# Fitting a nanobody to a bacterial DUF4160 protein

The site on this bacterial DUF4160 domain-containing protein mixes two kinds of chemistry. Its strands display aromatic and aliphatic side chains, while the neighbouring loops add charges and backbone groups that need polar partners. A binder has to cover the greasy patches without stranding the polar ones.

Target sequence: MLILHRIDSLPNVVIIIEPSSENLTMPRVAFFFGISIYMYMDDHGIPHCHAMYGDFAGSFSLEDGEPLAGEMPPAQAKKIKIFILNNQVELLEKWHELSD

Starting nanobody (VHH): QVQLVESGGGSVQAGGSLRLSCAASGVTGYIDEMGWFRQAPGKQREFVAAIDGSGVSTYYADSVKGRFTITRDNAKNTMYLQMDSLKPEDTAVYYCNAIILDSRGRPSRYWGQGTQVTVSS

Here is the predicted structure of the unmutated complex.
Amino acid sequence: MLILHRIDSLPNVVIIIEPSSENLTMPRVAFFFGISIYMYMDDHGIPHCHAMYGDFAGSFSLEDGEPLAGEMPPAQAKKIKIFILNNQVELLEKWHELSD
Amino acid sequence: QVQLVESGGGSVQAGGSLRLSCAASGVTGYIDEMGWFRQAPGKQREFVAAIDGSGVSTYYADSVKGRFTITRDNAKNTMYLQMDSLKPEDTAVYYCNAIILDSRGRPSRYWGQGTQVTVSS
């Protein structure tokens, strides 16, 4: 029922996956350094996630961690890329789970 | 709609303490995260602290760890930031914020109007 993904190799990284019941696939998958990472149900295109920091929001490729759309300050974009590349397998599995 | 109202800002000498409060009202979705960002003059707004929607997990910027404590009173939909051992570098406008999920699970961030904290050396 409760699915928790932990990424202990990065400081201050908490991955939160909250499908507490079969009718809820929670969109937030991680939080670190003030950056919130979301993945949406029924999203389309290349595998990606959505990051939010302060007033900024952007989407990032799960395949190479590069920005696809929106805006993110360079320091936060670097942290997002590192997060994606270090957790790529789990994130791609989640993408396919949410998109299928 | 959603309103976040900060209070508790002010002026204090270095080494002093302040307690900020943020009350949320008009929330019709799920509060996924509440927290604080701050902005000093001429700087980008930066993350300070956050607490998740359950009130269990807390997160802090490295610059404030050990000095600031975020807590939440879920019954009052109110969040607090206890700021101890304040330094002149903590001088900023502090913004309460929340990420709220709508009925479709889509997140949006909402902001308070900010409260000034000034720490004199």
């Amino acid at each position: 029922m409760l699915i928790l993904h932990r990424i202990d190799s990065l400081p201050n990284v908490v991955i939160i996956i909250e499908p507490s019941s079969e009718n809820l696939t929670m969109p937030r998958v991680a939080f670190f350094f003030g950056i919130s990472i979301y993945m949406y149900m029924d999203d389309h295109g290349i595998p990606h996630c959505h990051a939010m920091y302060g007033d900024f929001a952007g989407s990032f490729s799960l395949e190479d961690g590069e920005p696809l759309a929106g805006e993110m300050p360079p320091a936060q974009a670097k942290k997002i890329k590192i997060f994606i590349l270090n957790n790529q397998v789990e994130l791609l599995e989640k993408w396919h789970e949410l998109s299928d | 709609q959603v309103q976040l109202v900060e209070s508790g800002g002010g002026s204090v000498q270095a080494g002093g303490s302040l307690r900020l409060s943020c009350a949320a009202s008009g929330v019709t979705g799920y509060i996924d995260e509440m927290g604080w960002f701050r902005q000093a003059p001429g700087k980008q707004r930066e993350f300070v602290a956050a607490i998740d929607g359950s009130g269990v997990s807390t997160y802090y910027a490295d610059s404030v760890k050990g000095r600031f404590t975020i807590t939440r009173d879920n019954a009052k939909n109110t969040m607090y930031l206890q700021m101890d051992s304040l330094k002149p570098e903590d001088t900023a406008v502090y913004y309460c914020n929340a990420i709220i999920l709508d009925s479709r699970g889509r997140p949006s961030r909402y902001w308070g109007q900010g409260t000034q904290v000034t720490v004199s050396s």

Every structure and effect described here comes from computer prediction, not measurement. Residues are numbered sequentially along each chain, not by an antibody scheme, and swaps are always in the binder. Each mutant is made from, and compared with, the working design, meaning the best one so far.

## 1. R106->N + S108->H

Might the R106->N + S108->H mutant be expected to bind more poorly? Yes, much poorer binding is expected.

In CDR3, R106 lies against target Y40, whereas N106 only grazes it and target T25 and M26. H108 loses serine's faint touch on target M52. Nearby, binder P107 trades target Y40 for M26, and binder L101 leaves target P27. A long arginine may cover the tyrosine ring better, but either swap could be responsible.

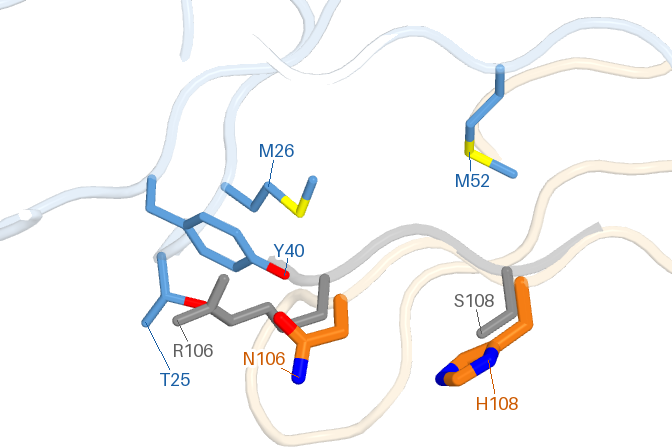
R106->N + S108->H near target T25, M26, Y40 and M52, with old side chains in gray, new ones in orange and target residues in blue. The close-ups each come from a single predicted structure, whose polar contacts are dashed; a bond that most other predictions lack is treated as absent in the text.

## 2. D32->N + R109->W

Is predicted binding gained or reduced with D32->N + R109->W? It is greatly reduced.

D32, in CDR1, forms a salt bridge with target R28 and a hydrogen bond to target Y38. R109, in CDR3, rests on target G54 and hydrogen-bonds to its backbone. The mutant gives up both charges and has no reliable modelled placement, so the two effects cannot be separated.

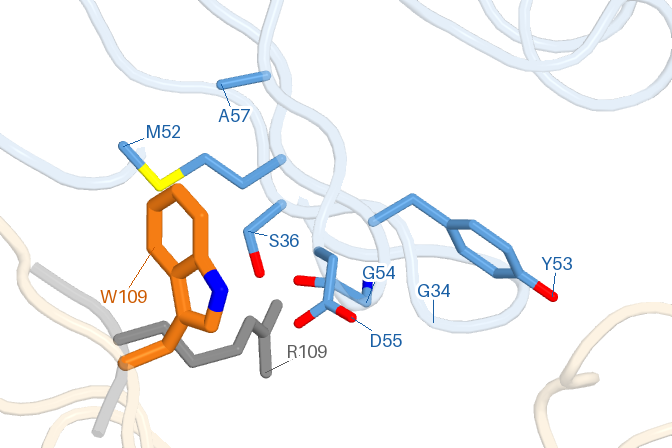
R109->W near target G34, S36, M52, Y53, G54 and D55.

## 3. D32->T + G105->S

Will D32->T + G105->S let the binder engage the target more strongly? No, it is predicted to engage about as strongly.

T32 lacks the salt bridge but makes a backbone hydrogen bond with target R28 and sits against target Y38. In CDR3, G105 merely brushes target P27, while S105 meets target T25 and hydrogen-bonds to it. The salt bridge therefore seems dispensable here, perhaps because the new contacts compensate. Neither swap is kept.

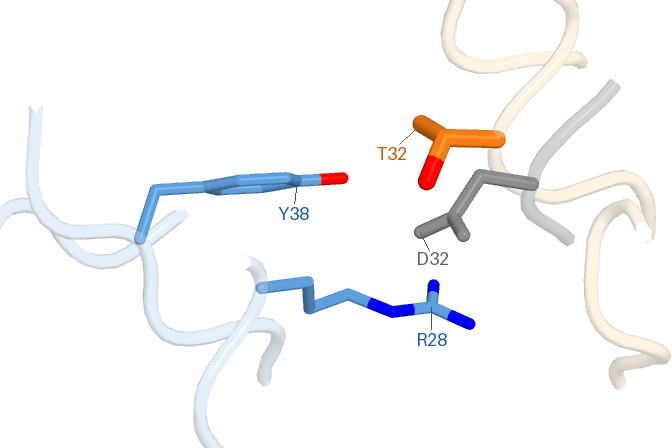
D32->T beside target R28 and Y38.

## 4. D32->K + Y59->S

Does D32->K + Y59->S make a better or a worse binder? A far worse one, by prediction.

K32 abandons target R28 and Y38 to pair with target E18, plausibly because lysine and arginine repel. In CDR2, Y59 covers target V14 and F31; S59 keeps F31 and hydrogen-bonds to the backbone of target N12 and F33. The binder shifts, losing the contacts of its F47 with target F31 and its L101 with target P27. Charge reversal is a suspect, though it is not isolated.

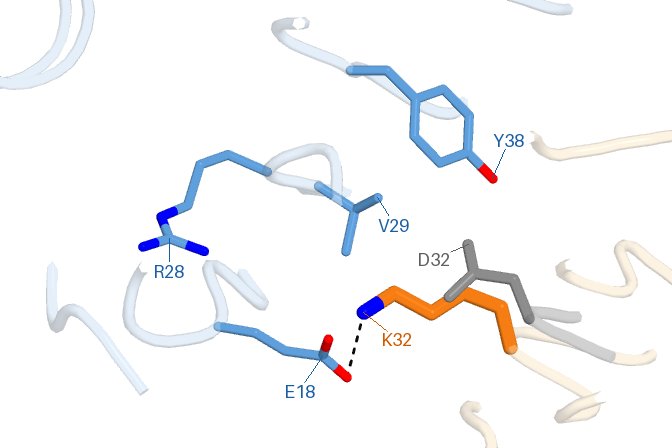
D32->K with target E18, R28, V29 and Y38.

## 5. E33->N

What does E33->N do to the binder's predicted affinity? It lowers it.

E33, in CDR1, also forms a salt bridge with target R28. The shorter, neutral N33 keeps the contact with target F31 and the hydrogen bond to target S36, but loses that bridge. The binder repositions, and its R109 no longer rests on target G54. Glutamate's charge and reach probably help hold the alignment.

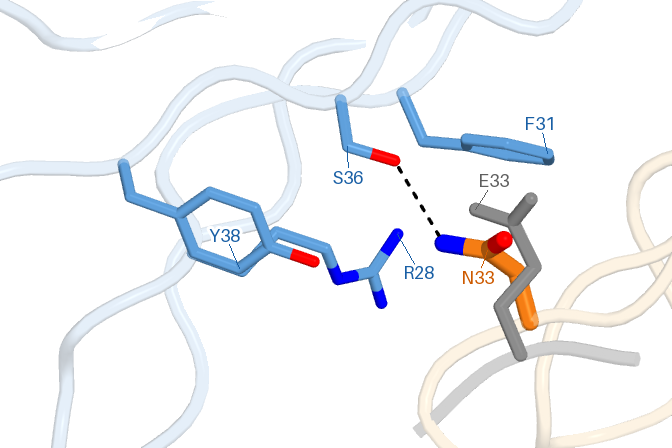
E33->N among target R28, F31, S36 and Y38.

## 6. R109->I

How would you describe the predicted impact of R109->I on binding? Strongly negative, most likely.

Isoleucine's side chain cannot donate the hydrogen bond that R109 gives the backbone of target G54, and no dependable complex emerges. With only one swap made, the likely lesson is that this exposed loop backbone needs a polar partner.

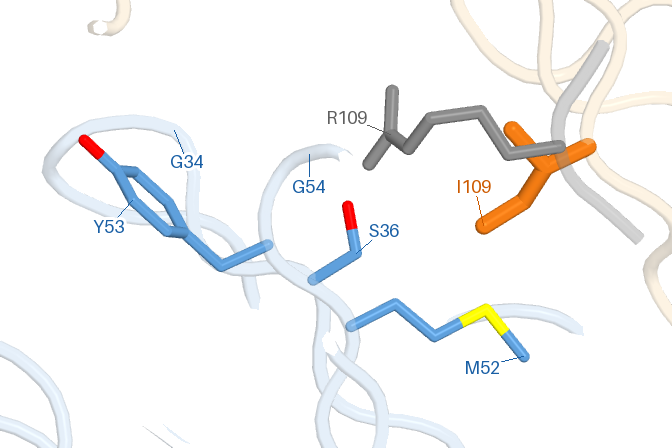
R109->I near target G34, S36, M52, Y53 and G54.

## 7. Y59->R + L101->Y

Might the Y59->R + L101->Y mutant be expected to bind more poorly? Yes, far more poorly.

Y59 lies on target V14 and F31, and L101, in CDR3, lies on target P27. The swaps bring a charge to one nonpolar contact and a larger ring to the other. The mutant cannot be placed with confidence, leaving the cause open.

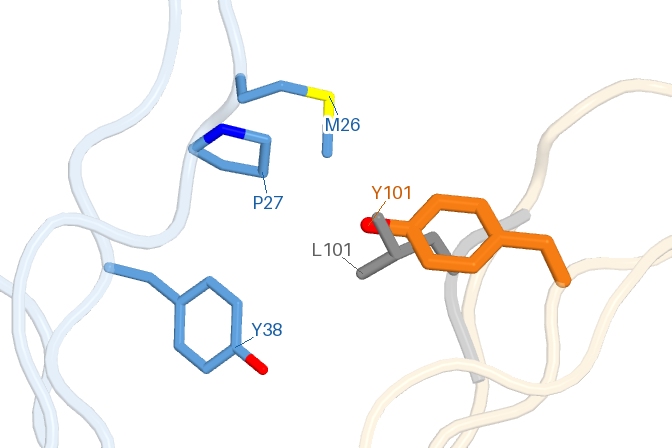
L101->Y laid onto the earlier design's pose, near target M26, P27 and Y38.

## 8. Y59->R

Is predicted binding gained or reduced with Y59->R alone? It is sharply reduced.

Again there is no trustworthy arrangement. A long, charged side chain probably suits the greasy surface of target V14 and F31 poorly. This swap is enough to account for the previous result, so the effect of L101->Y remains unknown.

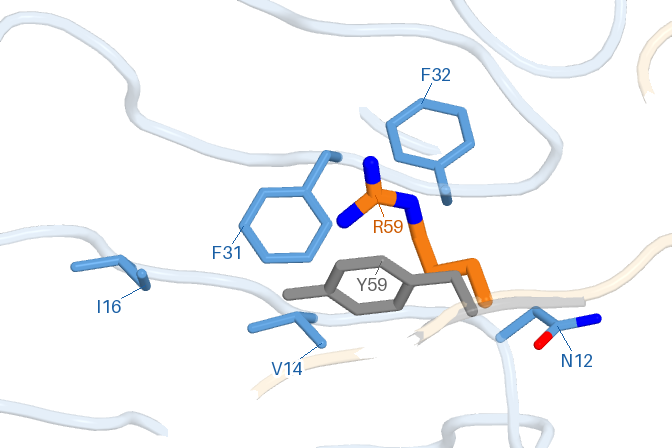
Y59->R near target N12, V14, I16, F31 and F32.

## 9. I51->Q + Y59->S

Will I51->Q + Y59->S let the binder engage the target more strongly? Yes, stronger engagement is predicted, and this becomes the working design.

In CDR2, I51 has no lasting target contact, and Q51 only skims target F31. S59 gives up target V14 but keeps F31 and hydrogen-bonds to the backbone of target F33. The binder settles differently: its R104 gains a backbone hydrogen bond with target T25, its P107 moves from target Y40 to M26, and its F47 and L101 leave target F31 and P27.

A small hydroxyl group may suit this spot beside the target backbone, though neither swap earns sole credit. Since Y59->S is acceptable here, D32->K looks the likelier cause of the loss in mutant 4.

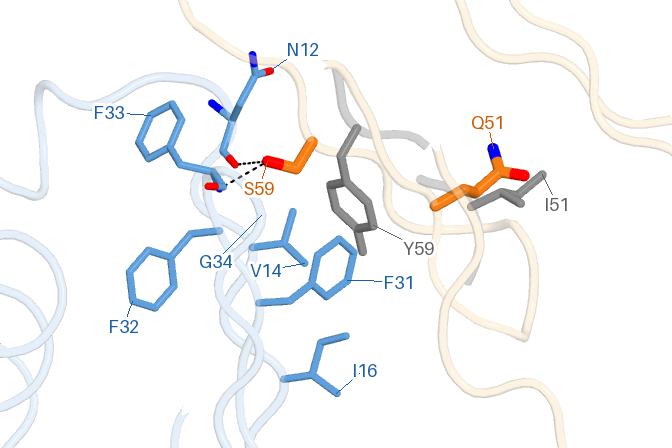
I51->Q + Y59->S with target N12, V14, I16, F31, F32 and F33.

## 10. S59->L + P107->R

Does S59->L + P107->R make a better or a worse binder? The prediction is a much worse one.

Leucine removes the hydroxyl that S59 offers the backbone of target F33. Arginine replaces a rigid CDR3 proline nestled among target M26, Y38 and M52. Either change could be disruptive, and the modelled complex is too uncertain to say which.

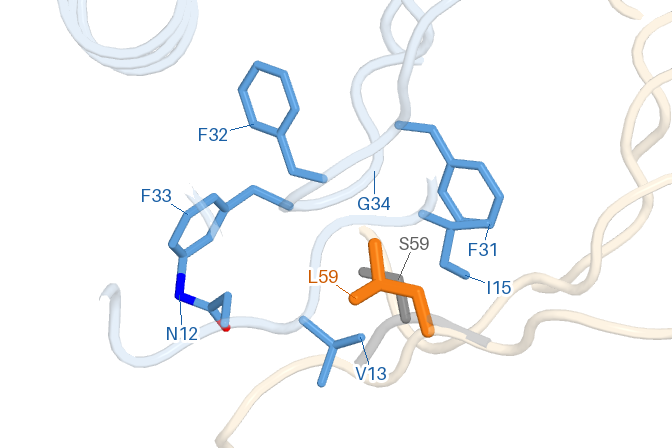
S59->L near target N12, F31, F32, F33 and G34.

## 11. D52->S + S54->V

What does D52->S + S54->V do to predicted affinity? It raises it, and both CDR2 swaps join the working design.

D52 sits against target F31, while S54 has no consistent partner. S52 and V54 only lightly touch target I16 and E18, respectively. Elsewhere, binder Y30 gains target M26, binder L101 regains target P27, and binder P107 returns from target M26 to Y40, although binder R104 loses its bond with target T25. Removing a carboxylate beside a phenyl ring may help, but the new side chains' own contacts explain little.

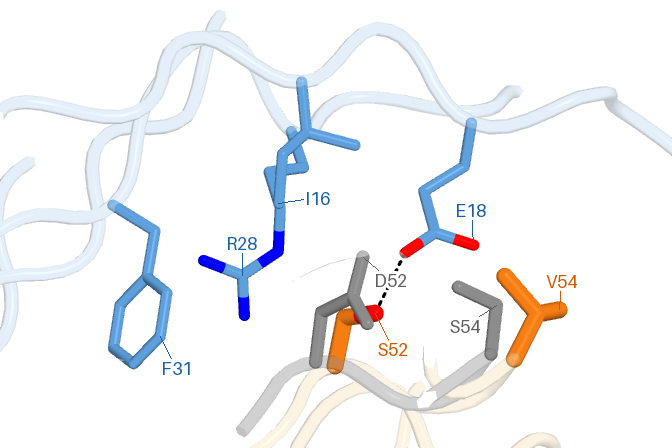
D52->S + S54->V with target I16, E18, R28 and F31.

## 12. D32->W

How would you describe the predicted impact of D32->W? Very negative, most likely.

W32 spreads across target M26, R28, S36, Y38 and M52, but sacrifices the salt bridge to R28 and the hydrogen bond to Y38. The binder shifts, and its Y30, L101 and P107 lose target M26, P27 and Y38, respectively. The bulky ring appears to gain its contacts at its neighbours' expense.

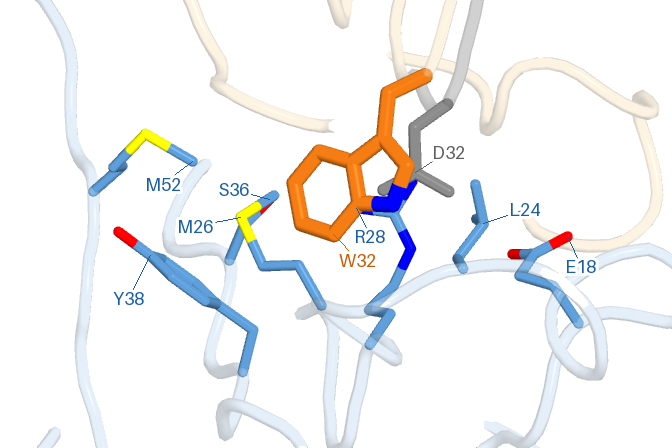
D32->W among target M26, R28, S36, Y38 and M52.

## 13. G105->L

Might the G105->L mutant be expected to bind more poorly? No, it should bind better, and it becomes the working design.

G105 hardly reaches target P27 and Y40, whereas L105 rests against P27. Binder D32, F47 and I99 also gain close contact with target R28, F31 and Y38, respectively. Leucine probably supplies a nonpolar partner for the proline ring, and replacing glycine may steady CDR3.

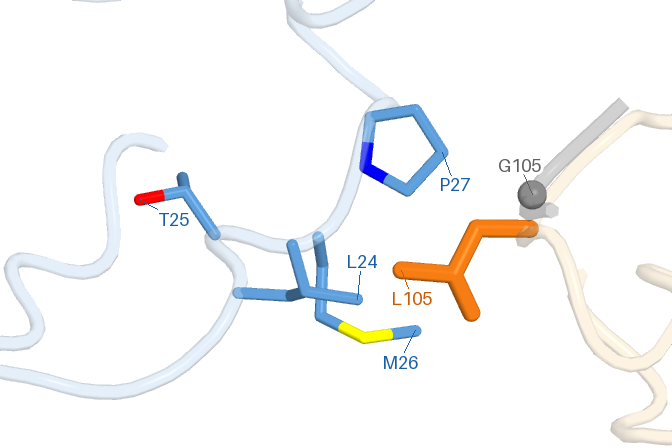
G105->L beside target L24, T25, M26 and P27.

## 14. R109->I

Is predicted binding gained or reduced with R109->I in this newer design? It is heavily reduced.

This time the complex can be modelled. I109 lies against target M52, and the hydrogen bond to target G54 is gone. Binder E33 also loses its salt bridge with target R28, while binder F47 and I99 leave target F31 and Y38. As in mutant 6, a hydrophobic side chain seems unable to replace arginine's hold on the backbone.

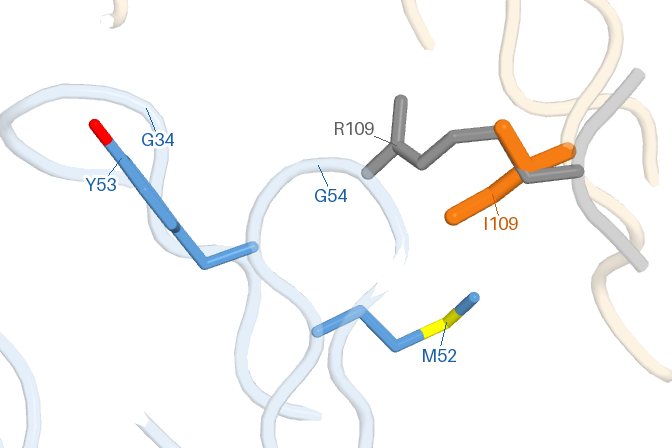
R109->I with target G34, M52, Y53 and G54.

## 15. R106->S

Will R106->S let the binder engage the target more strongly? No, far weaker engagement is predicted.

R106 lies along target Y40, which serine scarcely reaches. Binder P107 picks up target M26, but binder Y30, D32 and F47 lose close contact with target M26, R28 and F31. Arginine's length and flat, charged tip probably suit the aromatic ring, which could also explain mutant 1.

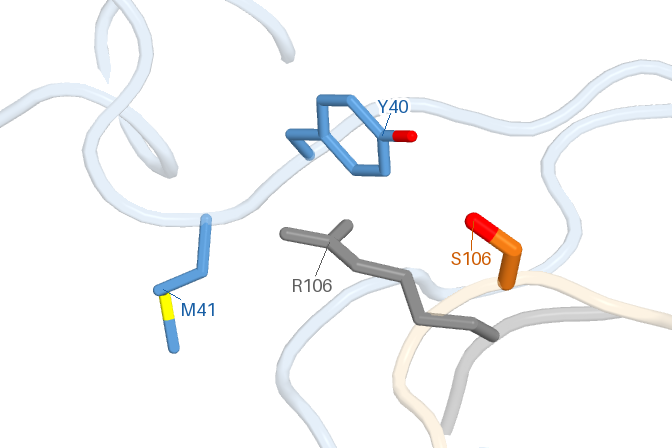
R106->S beside target Y40 and M41.

## 16. I99->F + R106->M

Does I99->F + R106->M make a better or a worse binder? A far worse one is expected.

I99, in CDR3, fits against target Y38 and M52, where phenylalanine may be too large. Methionine keeps much of R106's length but offers target Y40 no charge. No convincing complex is found, so both explanations remain tentative.

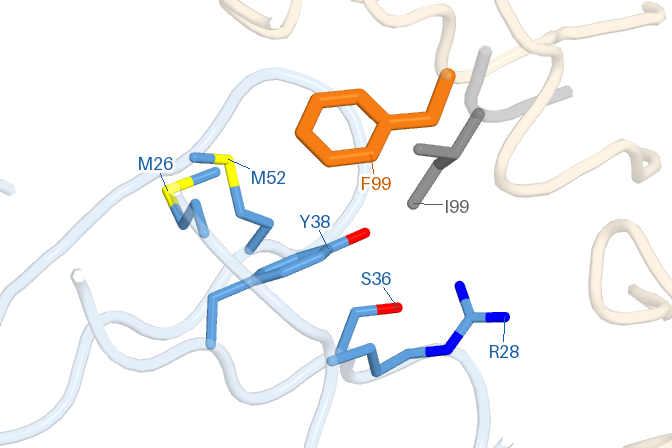
I99->F near target M26, R28, S36, Y38 and M52.

## 17. Y30->R + D32->L

What does Y30->R + D32->L do to predicted affinity? It lowers it greatly.

In CDR1, Y30 lies on target M26, while R30 instead forms a salt bridge with target E18. L32 loses aspartate's salt bridge, making a backbone hydrogen bond with target R28 and leaning on target Y38. Binder F47, I99 and L105 lose target F31, Y38 and P27. T32 makes similar contacts to L32 without an overall penalty in mutant 3, so the missing bridge alone may not explain this result.

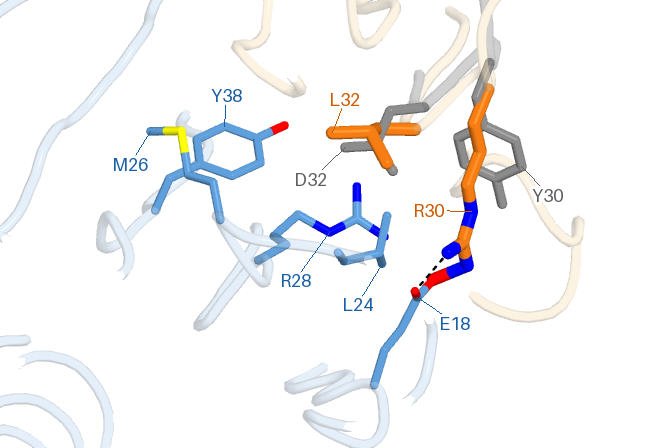
Y30->R + D32->L with target E18, L24, M26, R28 and Y38.

## The resulting design

Mutant 13 is the best overall, carrying I51->Q + D52->S + S54->V + Y59->S + G105->L. Its modelled interface is confident, and it is predicted to bind far better than the starting nanobody.

Final sequence: QVQLVESGGGSVQAGGSLRLSCAASGVTGYIDEMGWFRQAPGKQREFVAAQSGVGVSTSYADSVKGRFTITRDNAKNTMYLQMDSLKPEDTAVYYCNAIILDSRLRPSRYWGQGTQVTVSS

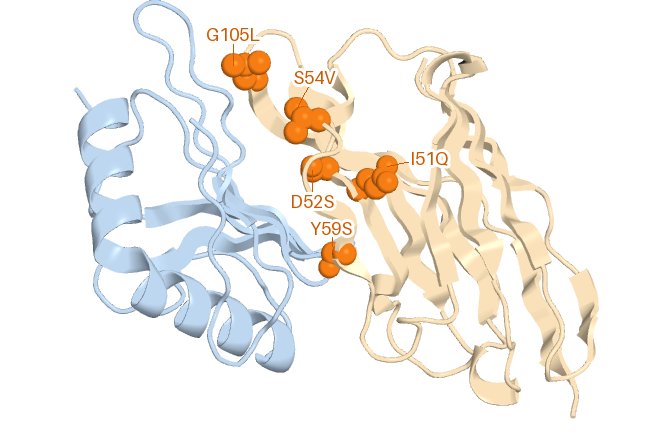
The final complex, with the target pale blue, the binder pale orange and side chains that differ from the start as orange spheres.

## What this target wants

The predictions favor acidic side chains at binder positions 32 and 33, facing target R28, with hydrogen bonds to target Y38 and S36. Threonine at 32 is tolerated alongside G105->S. In CDR3, they favor arginine at 106 against target Y40 and at 109 against the backbone of target G54. Compact nonpolar residues fill in between: binder L101 and L105 on target P27, and binder I99 and P107 on target Y38 and M52.

In CDR2, serines at 52 and 59 suit the surface around target F31, though each arrives with a second swap. The framework contributes too, although it is never varied: binder F37 and F47 meet target Y53, and binder R45 and W111 engage target D55.

The predictions argue against bulk at binder position 32, and probably positive charge there too, as well as arginine at 59, loss of the acid at 33, and replacement of either arginine at 106 or 109. A new contact is favored where it leaves the surrounding ones intact, as with L105, and not where it displaces them, as with W32.